# Designing a minibinder for a Catenibacterium Panacea domain-containing protein

Target sequence: MSNLQELFVLSDKMRQVIAYLFKGLNEVTPLMLQKLLYLIQGTSYALYDHPMFIEHSQAWVHGPVYPDVYHLFKQFSFNPIDDDRFVLFEELENTLSEEECHVIDLVIHTYGLYSTKVLETITHTQDPWISARKGYKGTVPSHEPIIEENIRNYFHTLDRQYDFSHREGIDHYIHDIIM

Starting minibinder: MTEKEKIKEEIEIVKKAIRIALEKIDILEKKRKKVKKDKGKAKKIQEKIDELTIIVTGLVEILLELRKQL

Folding the sequences together gives this model.
């Protein structure tokens, strides 16, 4: 499958979210992109009781991964995404709603300030990933889907405790769980 | 001191250990970025990151078990 064909496997909303992230971040690696997408989905459930996009993540060893997004960018490994695909995303017209942009901005300005390994560690403390990994030891690879209802319920619980509608609430959660 | 207070103290000790390990990983990731064109050096740094990642994974398991006791 060519790189252009891989781009069109993604839903319009996923492409729009990635484009927004590319504009809002100075640079992003493939692994960082995966963690931010998952946290955006969870934050969307927390604030608006609605998923950001239709794609479902899988419980990989290093945290949640969106396989179609992974395949699109895997050649960059630990390096920033910086080729013709990056340019194509930068040229996309923004069609996200005000609410959708709010979710992404919150994630960029909280979780986005931390390293990928910190974000991976956070996802390893969260029940949706843990539950999907049940029956797999440590580094055993798994492609088990992370159940969307579990993500929804878990992030609602976090929002009730920390108030995810504000940066301070998300920052408090991050410090409480890890920092 | 109550049992719950002891558990909370243990949680803070484990969180500190996780934070220290993550700070070491952050330093190594920055170092790896500086030598990304030297694949031999980048691989050796990645091996150190992988070792610390295993430690973090074990500490997270301990952290989660302690939190169940609260």

All structures and effects on binding described here come from computational prediction, and none from laboratory measurement.

## The face around target Lys117 and its flanks

Q: What happens with E29Q, in the binder's first helix?

A: The modelled interface deteriorates, so the starting design remains the incumbent, the best design so far. Binder Glu29 only grazes target Lys117, and glutamine does the same, leaving the contacts with little to explain. Glutamine has a similar shape but no charge, so the substitution may remove a loose electrostatic attraction to the lysine.

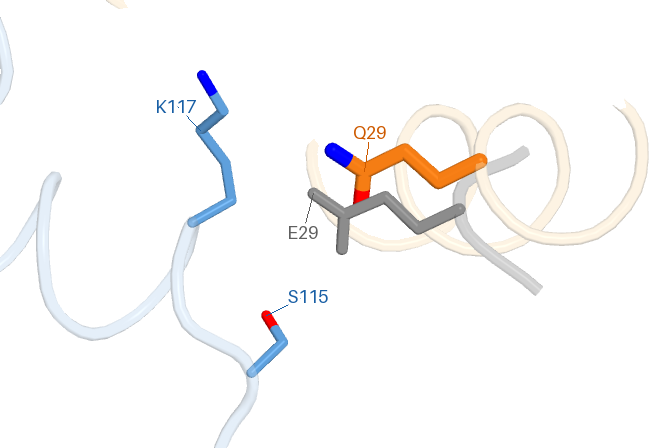
E29Q beside target Ser115 and Lys117, with the old side chain in gray, the new one in orange and target residues in blue. The close-ups each come from a single predicted structure, whose polar contacts are dashed; the discussion ignores those that don't recur across predictions.

Q: How does L22N, in the middle of that helix, fare?

A: This variant makes the modelled interface deteriorate and is dropped. Binder Leu22 rests against target Lys117 and Val118, whereas asparagine leaves the binder without a reliable predicted placement. Valine and the carbon stem of lysine both offer nonpolar surface, which a polar amide probably suits less well than leucine.

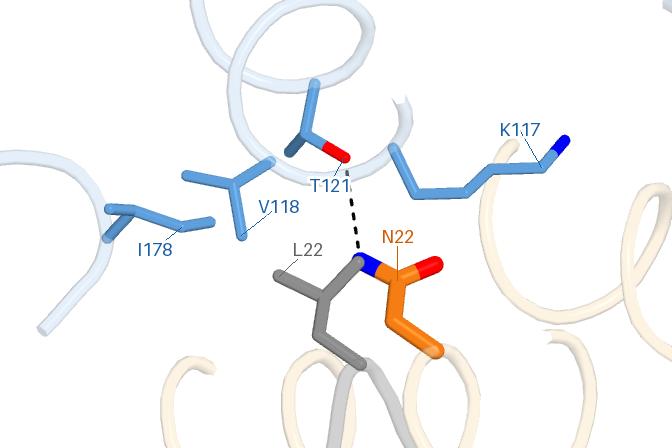
L22N with target Lys117, Val118, Thr121 and Ile178.

Q: What comes of R32K/L64F, with a substitution in each helix?

A: The modelled interface deteriorates sharply, and neither substitution is kept. In the incumbent, binder Arg32 lies against target Phe78 and binder Leu64 against target Thr125. The variant cannot be positioned with confidence. Lysine lacks arginine's flat guanidinium group, and phenylalanine may crowd its site, but this pair alone cannot apportion the blame.

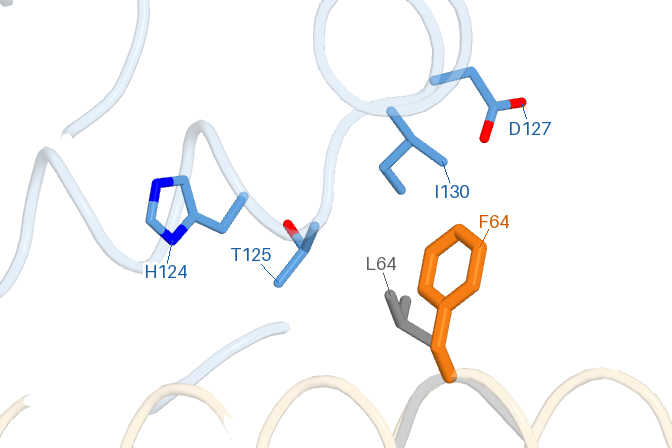
L64F laid onto the earlier design's pose, with target His124, Thr125, Asp127 and Ile130.

Q: What about R67W/Q69K, near the end of the second helix?

A: The modelled interface is essentially unchanged, and the incumbent stays. Binder Arg67 hydrogen-bonds to the backbone of target Asp176 and leans on Ile177, while tryptophan merely brushes Asp176. Neither glutamine nor lysine at binder position 69 makes lasting contact. Meanwhile, binder Arg19 gains packing and a backbone hydrogen bond with target Ile178, which may offset the loss.

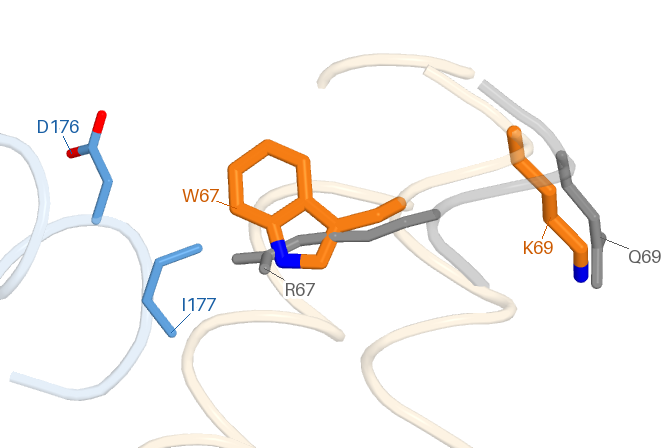
R67W/Q69K with target Asp176 and Ile177.

Q: How does the first helix respond to L22K?

A: A large deterioration of the modelled interface follows, and leucine is retained. Its packing against target Lys117 and Val118 gives way to an uncertain binding arrangement. Lysine would bring a positive charge to a nonpolar patch, right beside the target's own lysine. Together with the asparagine variant, this suggests that binder position 22 needs a hydrophobic side chain.

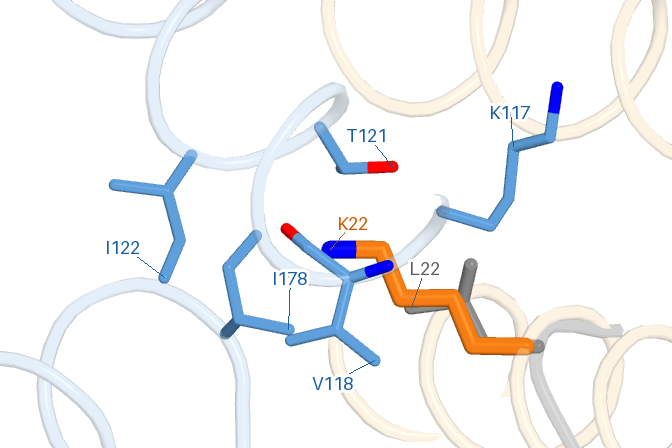
L22K laid onto the earlier design's pose, with target Lys117, Val118, Thr121, Ile122 and Ile178.

Q: And E29L, in the same helix?

A: Here the modelled interface deteriorates, so Glu29 stays. Leucine gives up the glutamate's faint contact with target Lys117, and new packing of binder Arg19 on target Ile178 does not compensate. Glutamine and leucine both remove the negative charge, so that charge plausibly matters despite the minimal direct contact.

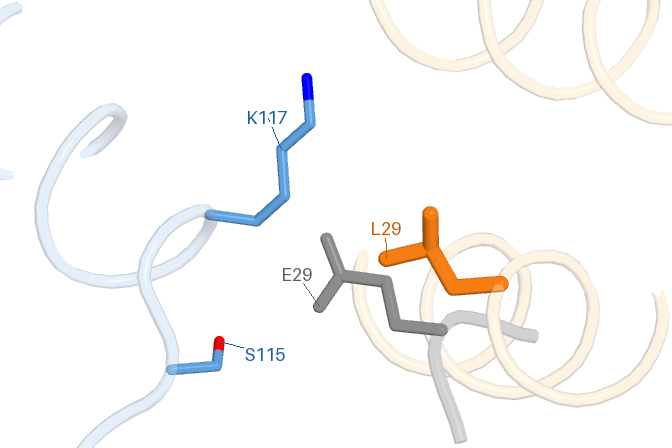
E29L with target Ser115 and Lys117.

Q: What does V56L do in the second helix?

A: The modelled interface improves, and this variant becomes the incumbent. Binder Val56 scarcely reaches target Thr121, but the longer leucine settles against target Lys117, joining binder Leu22 and Ile25. The gain comes even though binder Ile18 loses its packing on target Ile178. Better nonpolar coverage of the lysine's stem is a likely reason, and leucine also favors helices more than valine does.

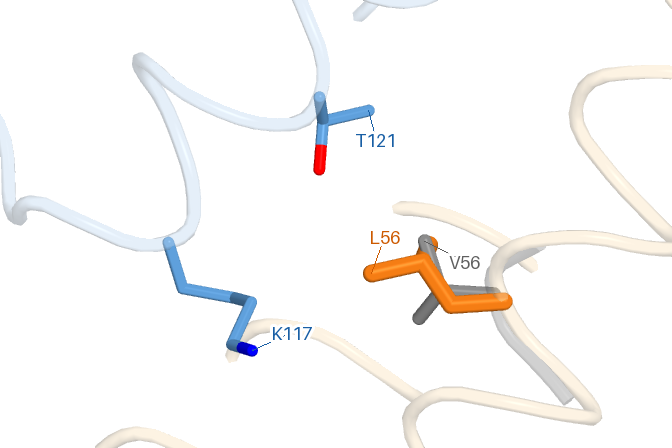
V56L with target Lys117 and Thr121.

## The target's C-terminal end and the Phe78 loop

Q: What is the effect of K15L/R32H, both in the first helix?

A: Deterioration of the modelled interface is severe, and the pair is discarded. Binder Lys15 hydrogen-bonds to the backbone of target Asp176 and packs against Ile178, while binder Arg32 meets target Phe78. The variant has no dependable docking position. Leucine's side chain cannot donate a hydrogen bond, and histidine has less reach than arginine, so either substitution or both could be responsible.

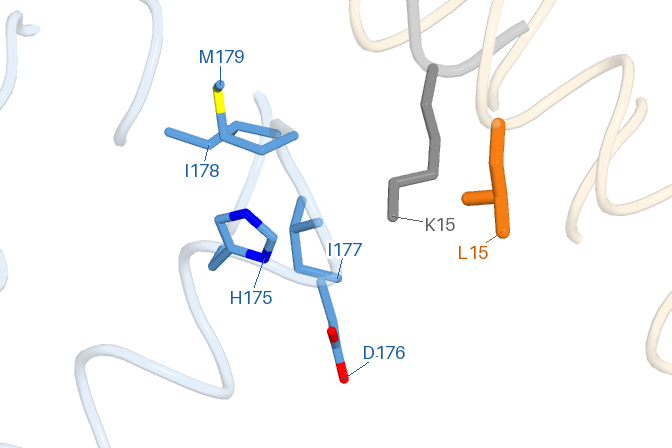
K15L with target His175, Asp176, Ile177, Ile178 and Met179.

Q: What does R32K do by itself?

A: The modelled interface deteriorates, leaving the incumbent in place. Lysine fails to keep arginine's contact with target Phe78, and the salt bridge from binder Lys33 to target Glu27 also disappears. Positive charge alone thus seems insufficient. Arginine's flat tip can stack against an aromatic ring, which may explain why it fares better than either lysine or the histidine-containing pair.

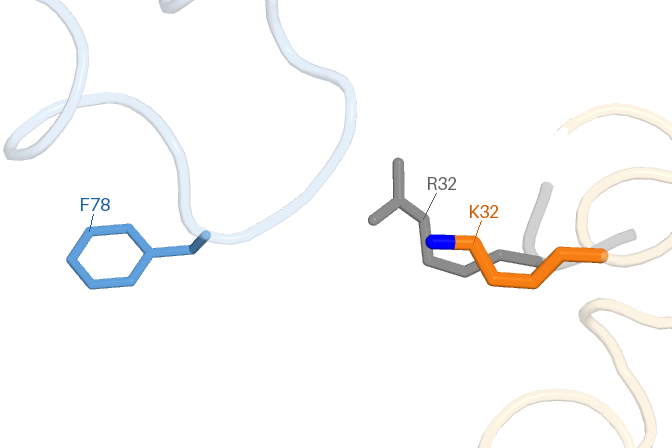
R32K with target Phe78.

## The target helix bearing Thr121 and His124

Q: How does L64S, late in the second helix, compare?

A: With serine, the modelled interface deteriorates, and the variant is set aside. In the incumbent, binder Leu64 nestles against target Thr125 and Ile130, whereas serine only skims His124 and Ile130. Binder Lys15 also loses its packing on target Ile178. Serine appears too short to replace the leucine's contacts with any firm interaction.

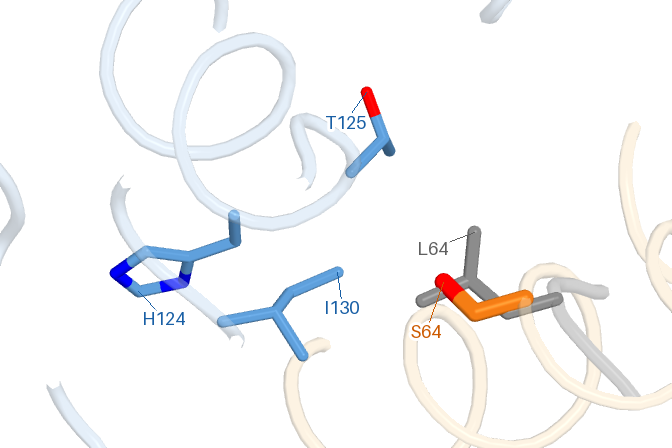
L64S with target His124, Thr125 and Ile130.

Q: What follows from I18K/L56F, which alters both helices?

A: The modelled interface deteriorates greatly, and both substitutions are rejected. Binder Ile18 lightly touches target Thr121 and Ile178, and binder Leu56 sits against target Lys117. With both changed, the prediction finds no convincing placement. A charge in nonpolar surroundings or an oversized ring could each disrupt the fit, but neither is tested separately.

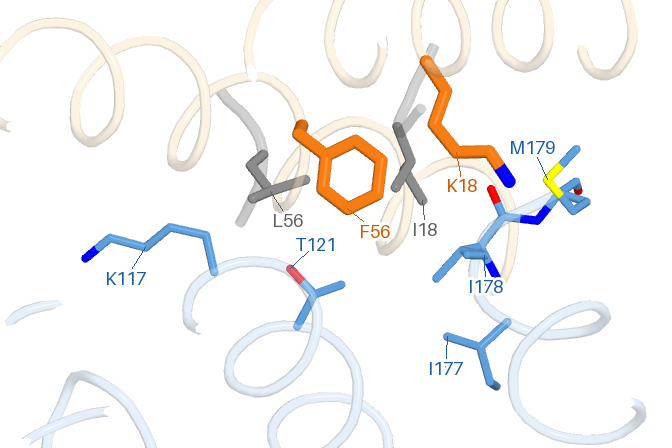
I18K/L56F with target Lys117, Thr121, Ile177, Ile178 and Met179.

Q: What happens in the second helix with L64N?

A: Asparagine improves the modelled interface and is carried forward alongside Leu56. The leucine's packing on target Thr125 and Ile130 is exchanged for a hydrogen bond to the backbone of target His124. Serine is also polar but makes no such bond, and the earlier phenylalanine has no side-chain donor. The advantage therefore probably comes from a polar group of suitable reach and geometry.

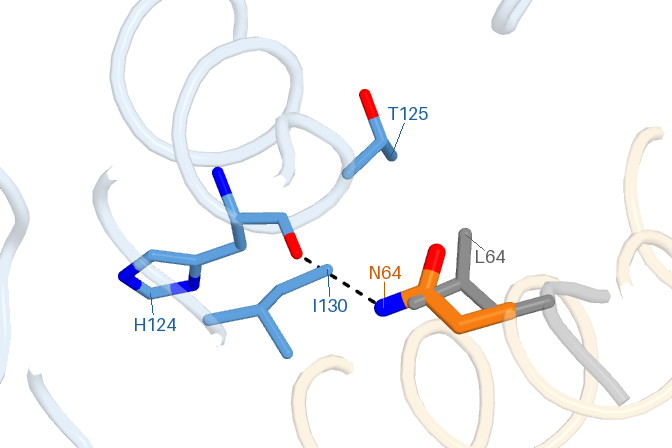
L64N with target His124, Thr125 and Ile130.

Q: How does T57Y/E65A, also in the second helix, turn out?

A: The modelled interface improves, and the new incumbent carries both substitutions. Binder Thr57 contacts target Gly138, whereas tyrosine hydrogen-bonds to target His62 and Glu120 and packs against both of them and His124. Binder position 65 has no persistent target contact as glutamate or alanine, and the salt bridge between binder Lys33 and target Glu27 is lost. Tyrosine's ring and hydroxyl offer a plausible explanation, although no variant separates their contribution from the alanine's.

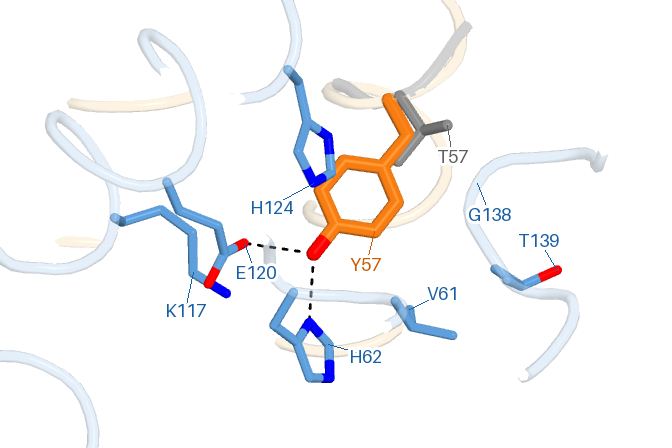
T57Y with target Val61, His62, Lys117, Glu120, His124, Gly138 and Thr139.

## The edges and center of the binding face

Q: What about R19L/K36Y, in the first helix and the loop after it?

A: The modelled interface holds about level, so the incumbent is retained. Binder Arg19 packs against target Ile178 and Met179 and hydrogen-bonds to their backbone, while leucine keeps only the packing. Binder Lys36 has a marginal contact with target Asn79, and tyrosine has no stable one. The salt bridge from binder Lys33 to target Glu27 returns, perhaps balancing the lost hydrogen bonding.

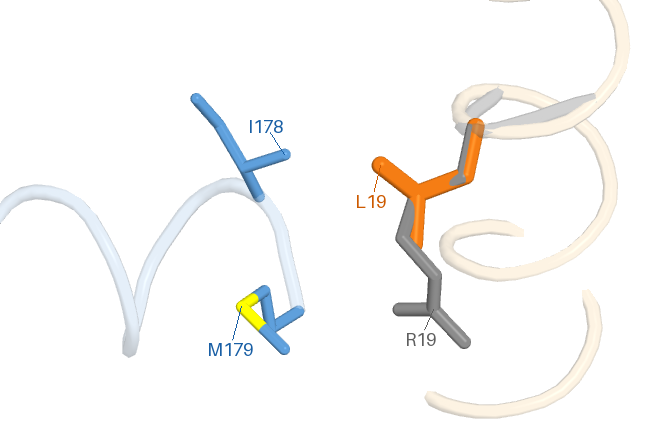
R19L with target Ile178 and Met179.

Q: What results from I25P/L63D, with a substitution in each helix?

A: The modelled interface deteriorates drastically, and the pair is not adopted. Binder Ile25 presses against target Lys117, and binder Leu63 just reaches target Thr125 and Ile177. The variant's position on the target is unresolved. Proline interrupts a helix's backbone hydrogen bonding, and aspartate introduces charge at a hydrophobic position, so either could disturb the binder's fold as well as its contacts.

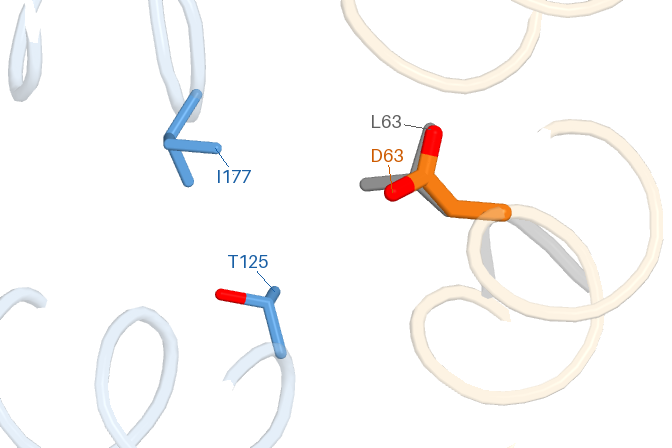
L63D laid onto the earlier design's pose, with target Thr125 and Ile177.

## The whole interface

The best design overall carries V56L/T57Y/L64N/E65A, all in the second helix. Its modelled interface is confidently predicted and greatly improved over the start.

Final minibinder: MTEKEKIKEEIEIVKKAIRIALEKIDILEKKRKKVKKDKGKAKKIQEKIDELTIILYGLVEILNALRKQL

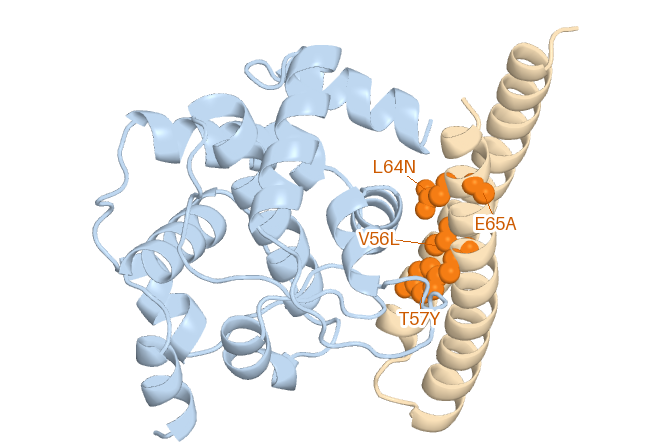
The final complex, with the target in pale blue, the binder in pale orange and side chains that differ from the start as orange spheres.

At the center, the predictions favor aliphatic side chains around target Lys117 and Val118, supplied by binder Leu22, Ile25 and Leu56. Around target His124, they favor packing combined with well-placed hydrogen bonds. Binder Val60 and Tyr57 rest against the histidine and Asn64 bonds to its backbone, while Tyr57, introduced together with Ala65, also bonds to target His62 and Glu120.

At the target's C-terminal end, binder Lys15, Arg19 and Arg67 provide long side chains that pack and reach the backbone, though paired variants replacing Arg19 or Arg67 are tolerated. Elsewhere on the binder, the predictions favor arginine at 32, against target Phe78, and glutamate at 29, near target Lys117.

They disfavor polar or charged residues at binder position 22, neutral replacements at 29, lysine at 32 and serine at 64. Bulky rings at 56 or 64, leucine at 15, histidine at 32, charges at 18 or 63 and proline at 25 also warrant caution, although that evidence comes only from paired substitutions.